An aspartate in a loop of the target, a DUF2187 domain-containing protein from Bacillus taeanensis, sits at the heart of this site, where the starting antibody Fv meets it with backbone hydrogen bonds from CDR-H3. All structures and outcomes here are computed predictions, and real binding may differ.

Target: MSFFKKGIEGESLVEVNPRDIIETKDGLIGEVISVLNNTVVANISLTPNIEKLGIEHMNQVFHHKEFKVIKKSS

Starting Fv: VH: EVQLQQSGAELVKPGASVKLSCTASGFDIRFYYIHWVKQRPEKGLEWIGRIYPLSGTTKYDPKFQDKATITADTSSNTAYLQLSSLTSEDTAVYYCAGGLLLALFYWGQGTTLTVSS VL: DIQMTQSPASLSASVGETVTITCRASGNIYGYLAWYQQKQGKSPQLLVYNTKNLADGVPSRFSGSGSGTQYSLKINSLQPEDFGSYYCQHVSYLPWTFGGGTKLEIK

Here is the predicted structure of the unmutated complex.
């Protein structure tokens, strides 16, 4: 399923699914938990040394423009 | 098409307060951290703090904890920086910037604040 | 709090030269370092994140390196549009801090 609900369903240039691994524009590494209309929820605990950043919540919301898929779950 | 548009220059007297605005277009601020950065010519760039607009959660550099208040209004896609008890040390250019957790990749054009008696 | 010591404060160079700017952190920042370019009269723009990754649209003549407490930005074959100020920023635990900046001027 495309993570774009409108206009790109079935024709997404970037398709994302739960359990895919993504990288954000600023280098966060996340495992996709759920795919929403224009966003994903991803757990960023895979980011190297993430515990040193003092981040309170590992589940973060990312707009589709701000990440790329770096590893497909299948 | 991504833009952070900041409010216009301000000239204010010592002791007053000011509220600067930063309106996003081309993206929804709910999914970004919005930061504020102070720049004085002789002091370079100083990080003031950030807000995550979806939750309203803020974090500040302790140096600015009693000076700055960062807020956001997601319905207008706008973040704000309020500065209180202004002194000449507050004269600077103030930038808003959008990012995630590891970099600032959208920047506003800056707002010049002049505090003068 | 982490302090960032950036050097040199100013640098003159000719088009075509290679220059290096350094930042030293007062404690380990685990590679969580960004570089920004600010041209005269403009806002900063992201050049490098995560020590060595180029932001979208940044030419390959820019490169970042470093680990632990020591980091560098290198500009190969300097171009006229590269003149301006450069700032490092650590983005490890809060608060974030910037280096003091390096003004790169044409010789």
């Amino acid at each position: 399923m495309s993570f774009f609900k409108k206009g790109i369903e079935g024709e997404s240039l970037v398709e994302v699914n739960p359990r895919d691994i993504i990288e954000t524009k600023d280098g966060l590494i996340g495992e996709v938990i759920s795919v929403l209309n224009n966003t994903v929820v991803a757990n960023i605990s895979l980011t190297p040394n993430i515990e040193k950043l003092g981040i309170e919540h590992m589940n973060q919301v990312f707009h589709h423009k701000e990440f790329k898929v770096i590893k497909k779950s299948s | 098409e991504v833009q952070l548009q900041q409010s216009g220059a301000e000239l204010v007297k010592p002791g007053a307060s000011v509220k600067l605005s930063c309106t996003a277009s081309g993206f929804d601020i709910r999914f970004y951290y919005i930061h504020w950065v102070k720049q004085r010519p002789e002091k370079g760039l100083e990080w003031i703090g950030r807000i995550y607009p979806l939750s309203g959660t803020t974090k500040y550099d302790p140096k600015f904890q009693d000076k700055a208040t960062i807020t956001a209004d997601t319905s207008s896609n706008t973040a704000y920086l309020q500065l209180s008890s202004l002194t000449s040390e507050d004269t600077a250019v103030y930038y808003c910037a959008g990012g995630l957790l590891l970099a600032l990749f959208y920047w506003g054009q800056g707002t010049t604040l002049t505090v003068s008696s | 709090d982490i302090q960032m010591t950036q050097s040199p404060a100013s640098l003159s160079a000719s088009v075509g030269e290679t220059v290096t700017i350094t930042c030293r952190a007062s404690g380990n920042i685990y590679g969580y370092l960004a570089w920004y370019q600010q041209k005269q009269g403009k806002s900063p723009q992201l050049l490098v994140y995560n020590t060595k990754n180029l932001a979208d649209g940044v030419p390959s003549r820019f490169s970042g390196s470093g680990s632990g407490t020591q980091y560098s930005l290198k500009i190969n074959s300097l171009q006229p549009e590269d003149f301006g100020s450069y700032y490092c920023q650590h983005v490890s635990y809060l608060p974030w801090t910037f280096g003091g900046g390096t003004k790169l001027e044409i010789k």

Numbering is sequential along each chain. Antibody residues are marked heavy or light, and that aspartate is target Asp26. Each mutant is compared with the reference, meaning the best design so far.

## Mutant 1: light 30 and 32

Light Tyr30→Asp/Tyr32→Phe leaves predicted affinity about the same. Light Asp30 gains a salt bridge to target Lys52, while light Phe32 lacks the hydroxyl that bonded to the target Pro48 backbone. Gain and loss may cancel, and neither mutation is kept.

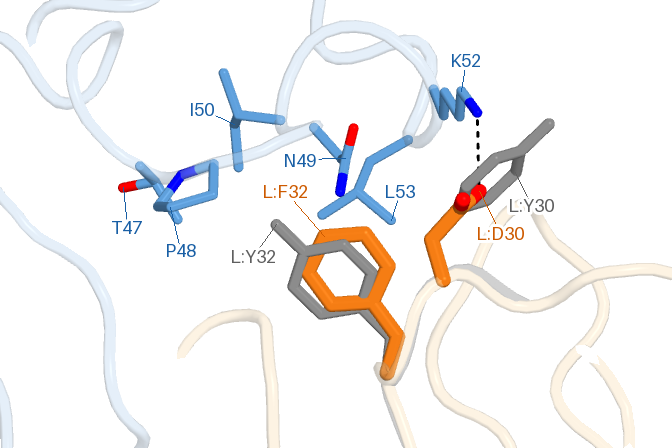
Light Tyr30→Asp/Tyr32→Phe near target Pro48 and Lys52, with old side chains gray, new ones orange and target residues blue. Here and below, any dashes link polar atoms that lie close in one sampled model; a bond that most other predictions lack is treated as absent in the text.

## Mutant 2: heavy 31 and 33

Heavy Phe31→Tyr/Tyr33→Phe scores about level with the reference, which stays. Either ring at heavy 31 rests against target Thr39 and Val61, and heavy 33 only grazes target Gln60, so these hydroxyls seem to matter little in this pose.

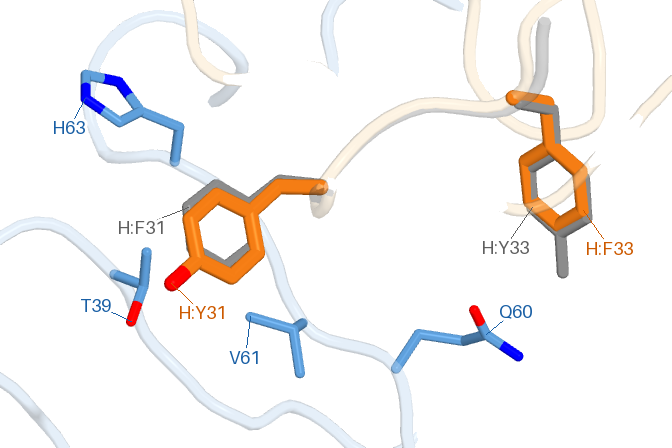
Heavy Phe31→Tyr/Tyr33→Phe near target Thr39, Gln60 and Val61.

## Mutant 3: heavy 100, light 50

With heavy Leu100→Lys/light Asn50→Tyr, computed binding goes down sharply. The lysine keeps the leucine's contacts with target Asp26 and Phe62 but loses Thr24, and heavy Leu102 loses its backbone bond to target Asp26. Light 50 stays marginal. A charge in a hydrophobic spot is the likelier cause, though it is not tested alone.

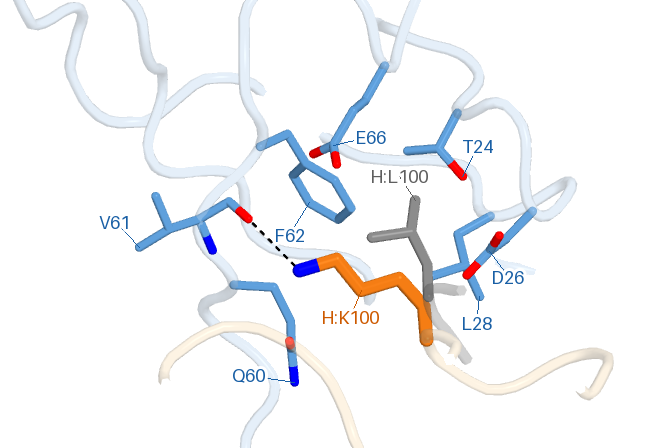
Heavy Leu100→Lys among target Thr24, Asp26 and Phe62.

## Mutant 4: heavy 101 and 105

Heavy Leu101→Gly/Phe105→Arg is predicted to stabilize the complex and becomes the reference. Glycine gives up packing against target Leu28 and Ile55 but keeps the backbone bond to Asp26. Arginine, replacing a ring that lay against target Lys25 and Asp26, forms a salt bridge to Glu66 despite the nearby positive Lys25. Heavy Tyr33 and Arg50 also engage target Glu56. Together, the new polar contacts may outweigh the lost packing.

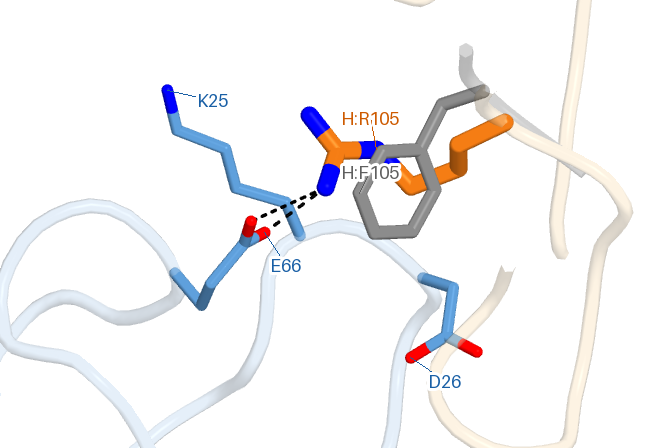
Heavy Phe105→Arg near target Lys25, Asp26 and Glu66.

## Mutant 5: heavy 32

Heavy Tyr32→Phe gives much lower predicted affinity. The hydrogen bond to target Glu66 disappears, the ring now lies against target Val61, and several contacts with target Glu56 go too. Since only a hydroxyl is removed, it probably helps anchor the wider interface.

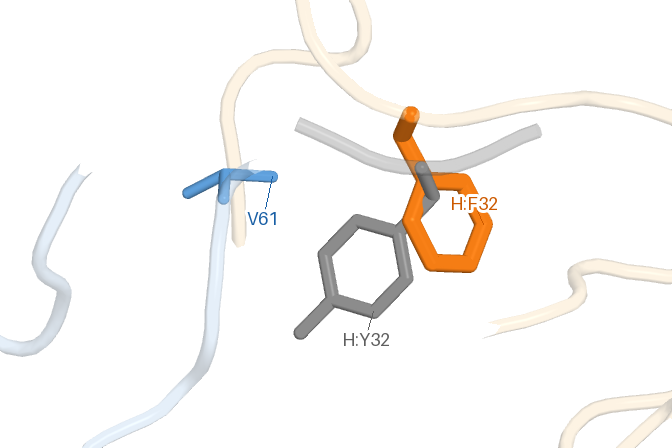
Heavy Tyr32→Phe near target Val61, with the old binder overlaid on the new pose.

## Mutant 6: light 56 and 94

Light Asp56→Asn/Leu94→Ile scores below the reference. The neutral asparagine loses the salt bridge to target Lys25, and isoleucine hardly reaches target Gly54, where leucine packed. Either loss could be responsible.

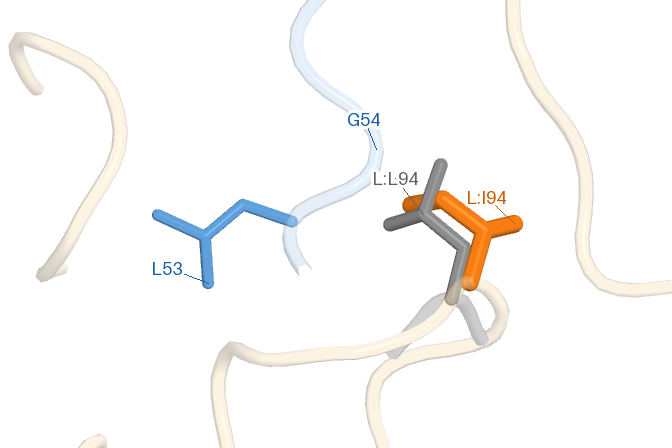
Light Leu94→Ile beside target Leu53 and Gly54.

## Mutant 7: heavy 31 and 106

Heavy Phe31→Val/Tyr106→Glu is predicted to destabilize the complex severely. No reliable pose emerges, so the new contacts are unknown. Valine may be too small to cover target Thr39 and Val61, and glutamate could repel target Glu66, the tyrosine's hydrogen-bond partner.

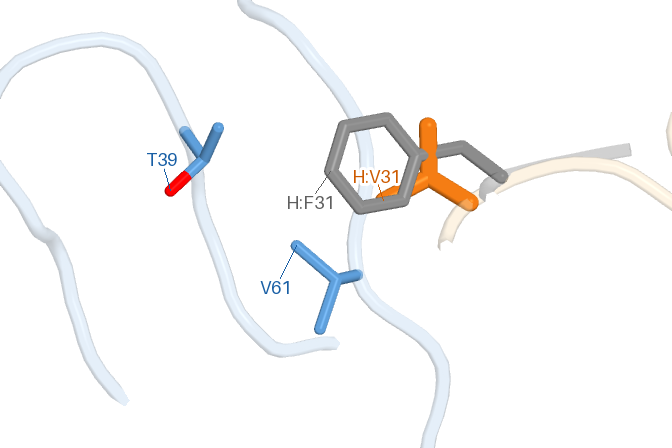
Heavy Phe31→Val with target Thr39 and Val61.

## Mutant 8: light 92

For light Ser92→Thr, predicted affinity is higher, and the mutation is carried forward. Both side chains only brush target Lys52 and Leu53, and light Tyr93 even loses a backbone hydrogen bond to target Lys52. The contacts do not explain this gain.

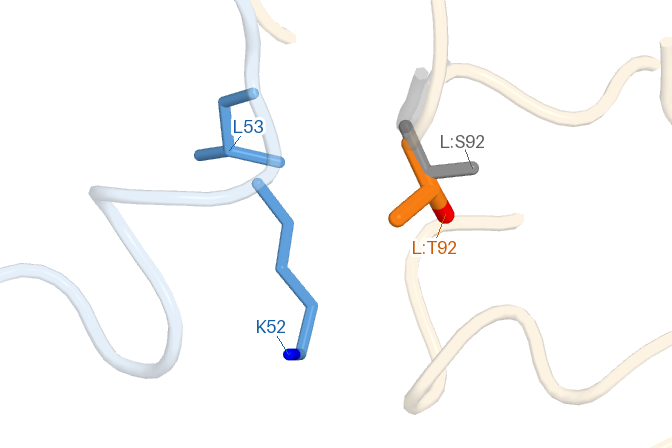
Light Ser92→Thr beside target Lys52 and Leu53.

## Mutant 9: heavy 106, light 49

Heavy Tyr106→Phe/light Tyr49→Glu scores far below the reference. Phenylalanine cannot hydrogen-bond to target Glu66, and glutamate puts negative charge beside target Asp26, where a ring used to lie. The pose shifts, and heavy Tyr32 also lets go of target Glu66. Both mutations plausibly hurt.

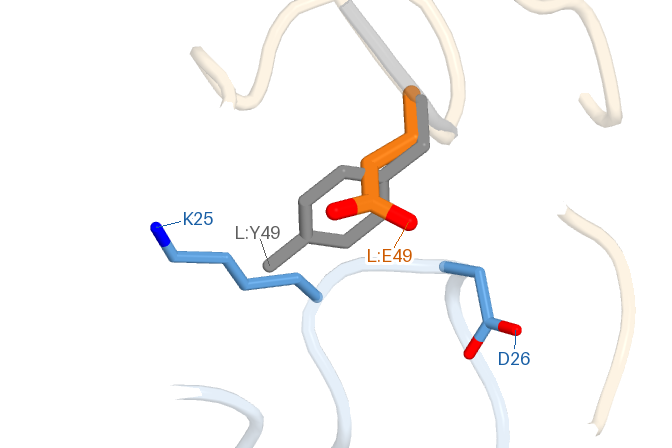
Light Tyr49→Glu near target Lys25 and Asp26, with the old binder overlaid on the new pose.

## Mutant 10: light 30 and 92

After light Tyr30→Asp/Thr92→Asn, computed binding goes down. Light 30 trades packing against target Asn49 and Lys52 for a hydrogen bond to Asn49, without the salt bridge of mutant 1. Light 92 remains peripheral, but mutant 8 shows it can still matter, so the cause is unresolved.

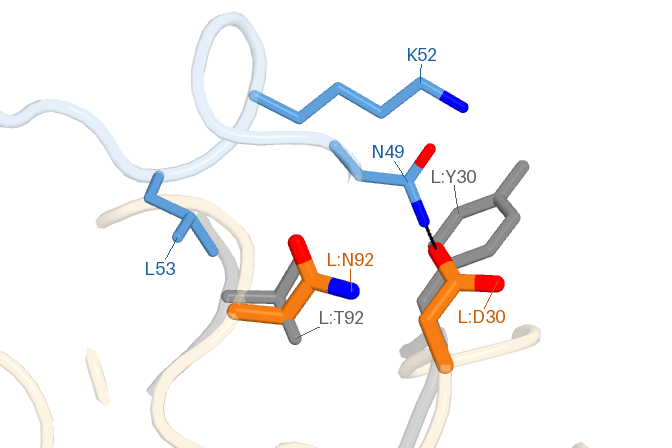
Light Tyr30→Asp/Thr92→Asn near target Asn49, Lys52 and Leu53.

## Mutant 11: heavy 105

Heavy Arg105→Trp lowers predicted affinity. Tryptophan still touches target Lys25 but cannot form the salt bridge to Glu66, and light Asp56 loses its own bridge to target Lys25. Positive charge appears more useful here than aromatic bulk.

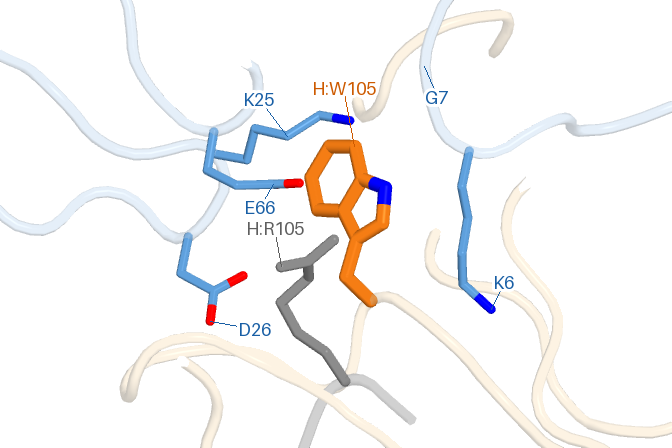
Heavy Arg105→Trp near target Lys25, Asp26 and Glu66.

## Mutant 12: light 30 and 32

With light Tyr30→Phe/Tyr32→Trp, predicted affinity is far lower and the pose is uncertain. The tyrosines had covered target Pro48, Asn49, Lys52 and Leu53. Mutant 1 tolerates losing both hydroxyls, so tryptophan's bulk is a reasonable suspect.

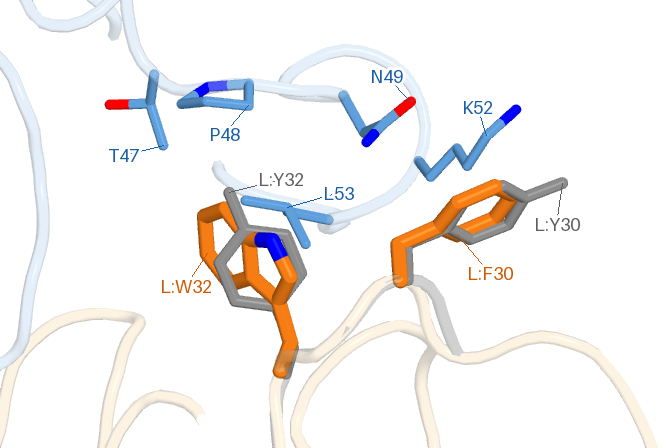
Light Tyr30→Phe/Tyr32→Trp overlaid on the earlier pose, near target Pro48, Asn49 and Leu53.

## Mutant 13: heavy 33 and 52

Heavy Tyr33→Pro/Tyr52→Gln sends computed binding steeply down, leaving no trustworthy pose. In the reference, heavy Tyr33 bonds to target Glu56 and heavy Tyr52 leans on target His57. Proline cannot supply that bond and may also distort the backbone.

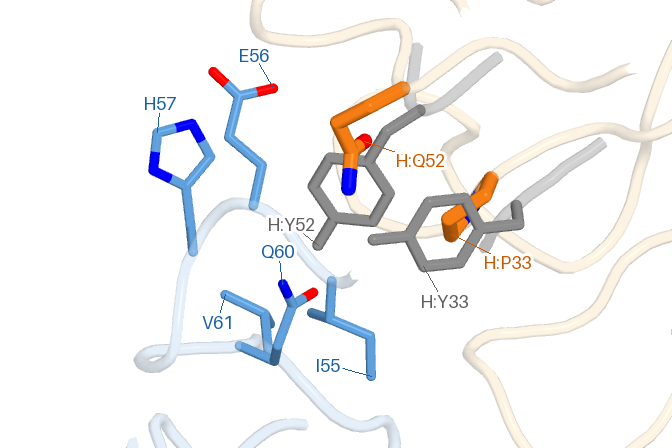
Heavy Tyr33→Pro/Tyr52→Gln with target Glu56 and His57.

## Mutant 14: heavy 33 and 55

Heavy Tyr33→Asp/Ser55→Asp is predicted to destabilize the complex strongly. Heavy Asp55 preserves the hydrogen bond to target His57, though not the packing, while heavy Asp33 loses target Glu56. Extra acids near that glutamate are probably unfavorable.

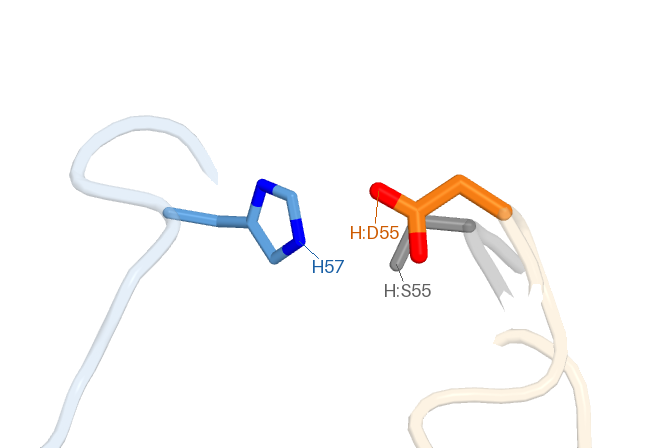
Heavy Ser55→Asp beside target His57.

## Mutant 15: heavy 26 and 52

Heavy Gly26→Lys/Tyr52→Gly scores above the reference and replaces it. Neither new residue makes a lasting target contact. Heavy Leu54 takes over the missing ring's packing against target His57, and heavy Tyr106 now packs against target Glu66. Removing the ring may let CDR-H2 settle, although the mutations cannot be credited separately.

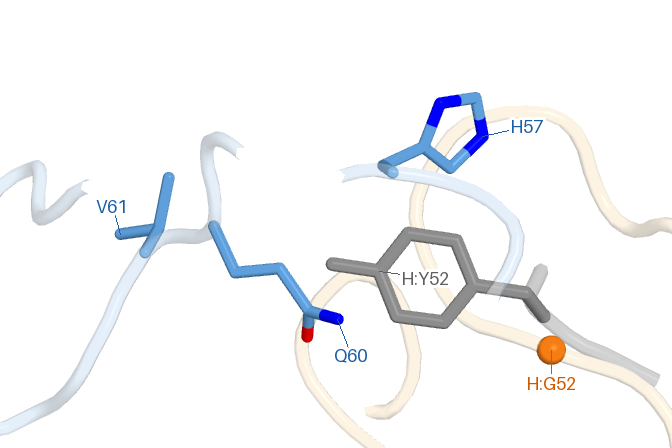
Heavy Tyr52→Gly near target His57, Gln60 and Val61.

## Mutant 16: heavy 103, light 49

Heavy Ala103→Ser/light Tyr49→Phe leaves computed binding essentially unchanged and is not kept. Serine adds hydrogen bonding to target Asp26, which alanine scarcely reached, with no evident net benefit. Phenylalanine covers target Lys25 through Gly27 as tyrosine did, suggesting the ring is what counts.

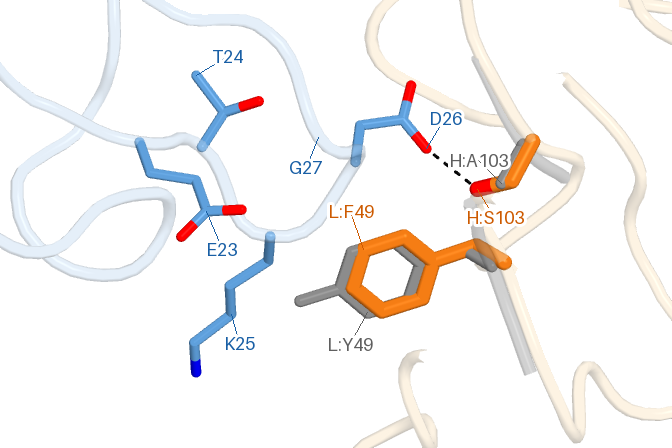
Heavy Ala103→Ser/light Tyr49→Phe around target Lys25, Asp26 and Gly27.

## Mutant 17: heavy 26, light 32

For heavy Lys26→Gly/light Tyr32→Phe, predicted affinity is lower. Light 32 keeps target Leu53 but loses its bond to the Pro48 backbone, now without the possibly compensating salt bridge of mutant 1. Heavy 26 makes no lasting contact either way, though an indirect effect remains possible.

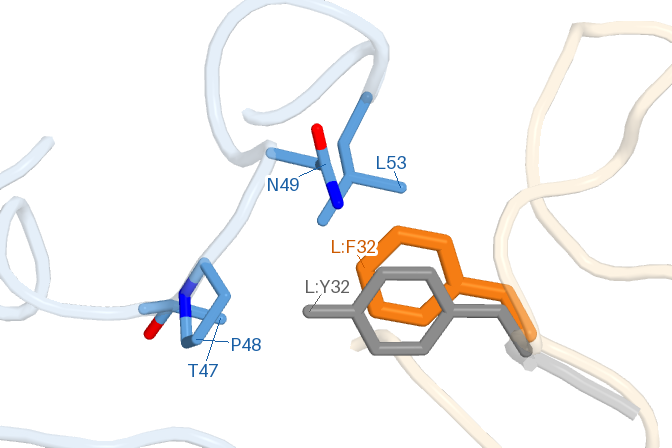
Light Tyr32→Phe near target Pro48, Asn49 and Leu53.

## What this target wants

The best design is mutant 15, carrying heavy Gly26→Lys/Tyr52→Gly/Leu101→Gly/Phe105→Arg and light Ser92→Thr. Its predicted affinity is far higher than the starting Fv's, and its interface is modelled with confidence.

Final Fv: VH: EVQLQQSGAELVKPGASVKLSCTASKFDIRFYYIHWVKQRPEKGLEWIGRIGPLSGTTKYDPKFQDKATITADTSSNTAYLQLSSLTSEDTAVYYCAGGLGLALRYWGQGTTLTVSS VL: DIQMTQSPASLSASVGETVTITCRASGNIYGYLAWYQQKQGKSPQLLVYNTKNLADGVPSRFSGSGSGTQYSLKINSLQPEDFGSYYCQHVTYLPWTFGGGTKLEIK

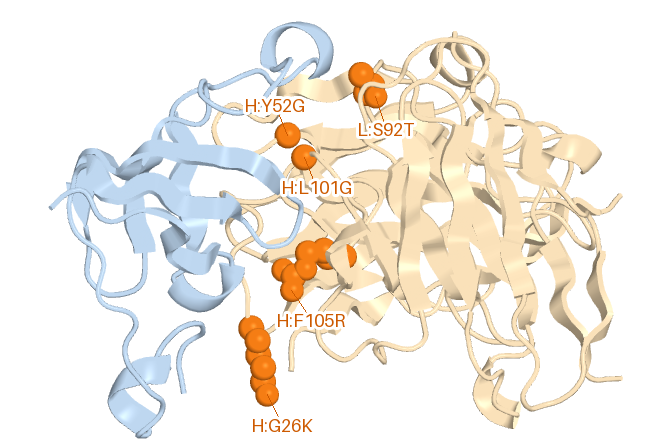
The final complex, with the target pale blue, the antibody pale orange and side chains that differ from the start as orange spheres.

The predictions favor a CDR-H3 that holds target Asp26 through the backbone of heavy 100 to 102, with leucines at both ends for hydrophobic packing and no side chain needed between them. Target Glu66 is best met by hydrogen-bond donors and positive charge: heavy Tyr32 and Arg105, each supported by a single mutation, along with heavy Tyr106.

Around that core, the evidence comes mostly from paired mutations. It favors heavy Tyr33 and Arg50 facing target Glu56, light Asp56 facing target Lys25, aromatic rings at heavy 31 and light 49, and tyrosines at light 30 and 32. Threonine is preferred to serine at light 92, and heavy 52 needs no ring.

The predictions argue against burying a charge at heavy 100, enlarging light 32, removing the hydroxyl of heavy Tyr32, or placing acids near target Asp26, Glu56 or Glu66.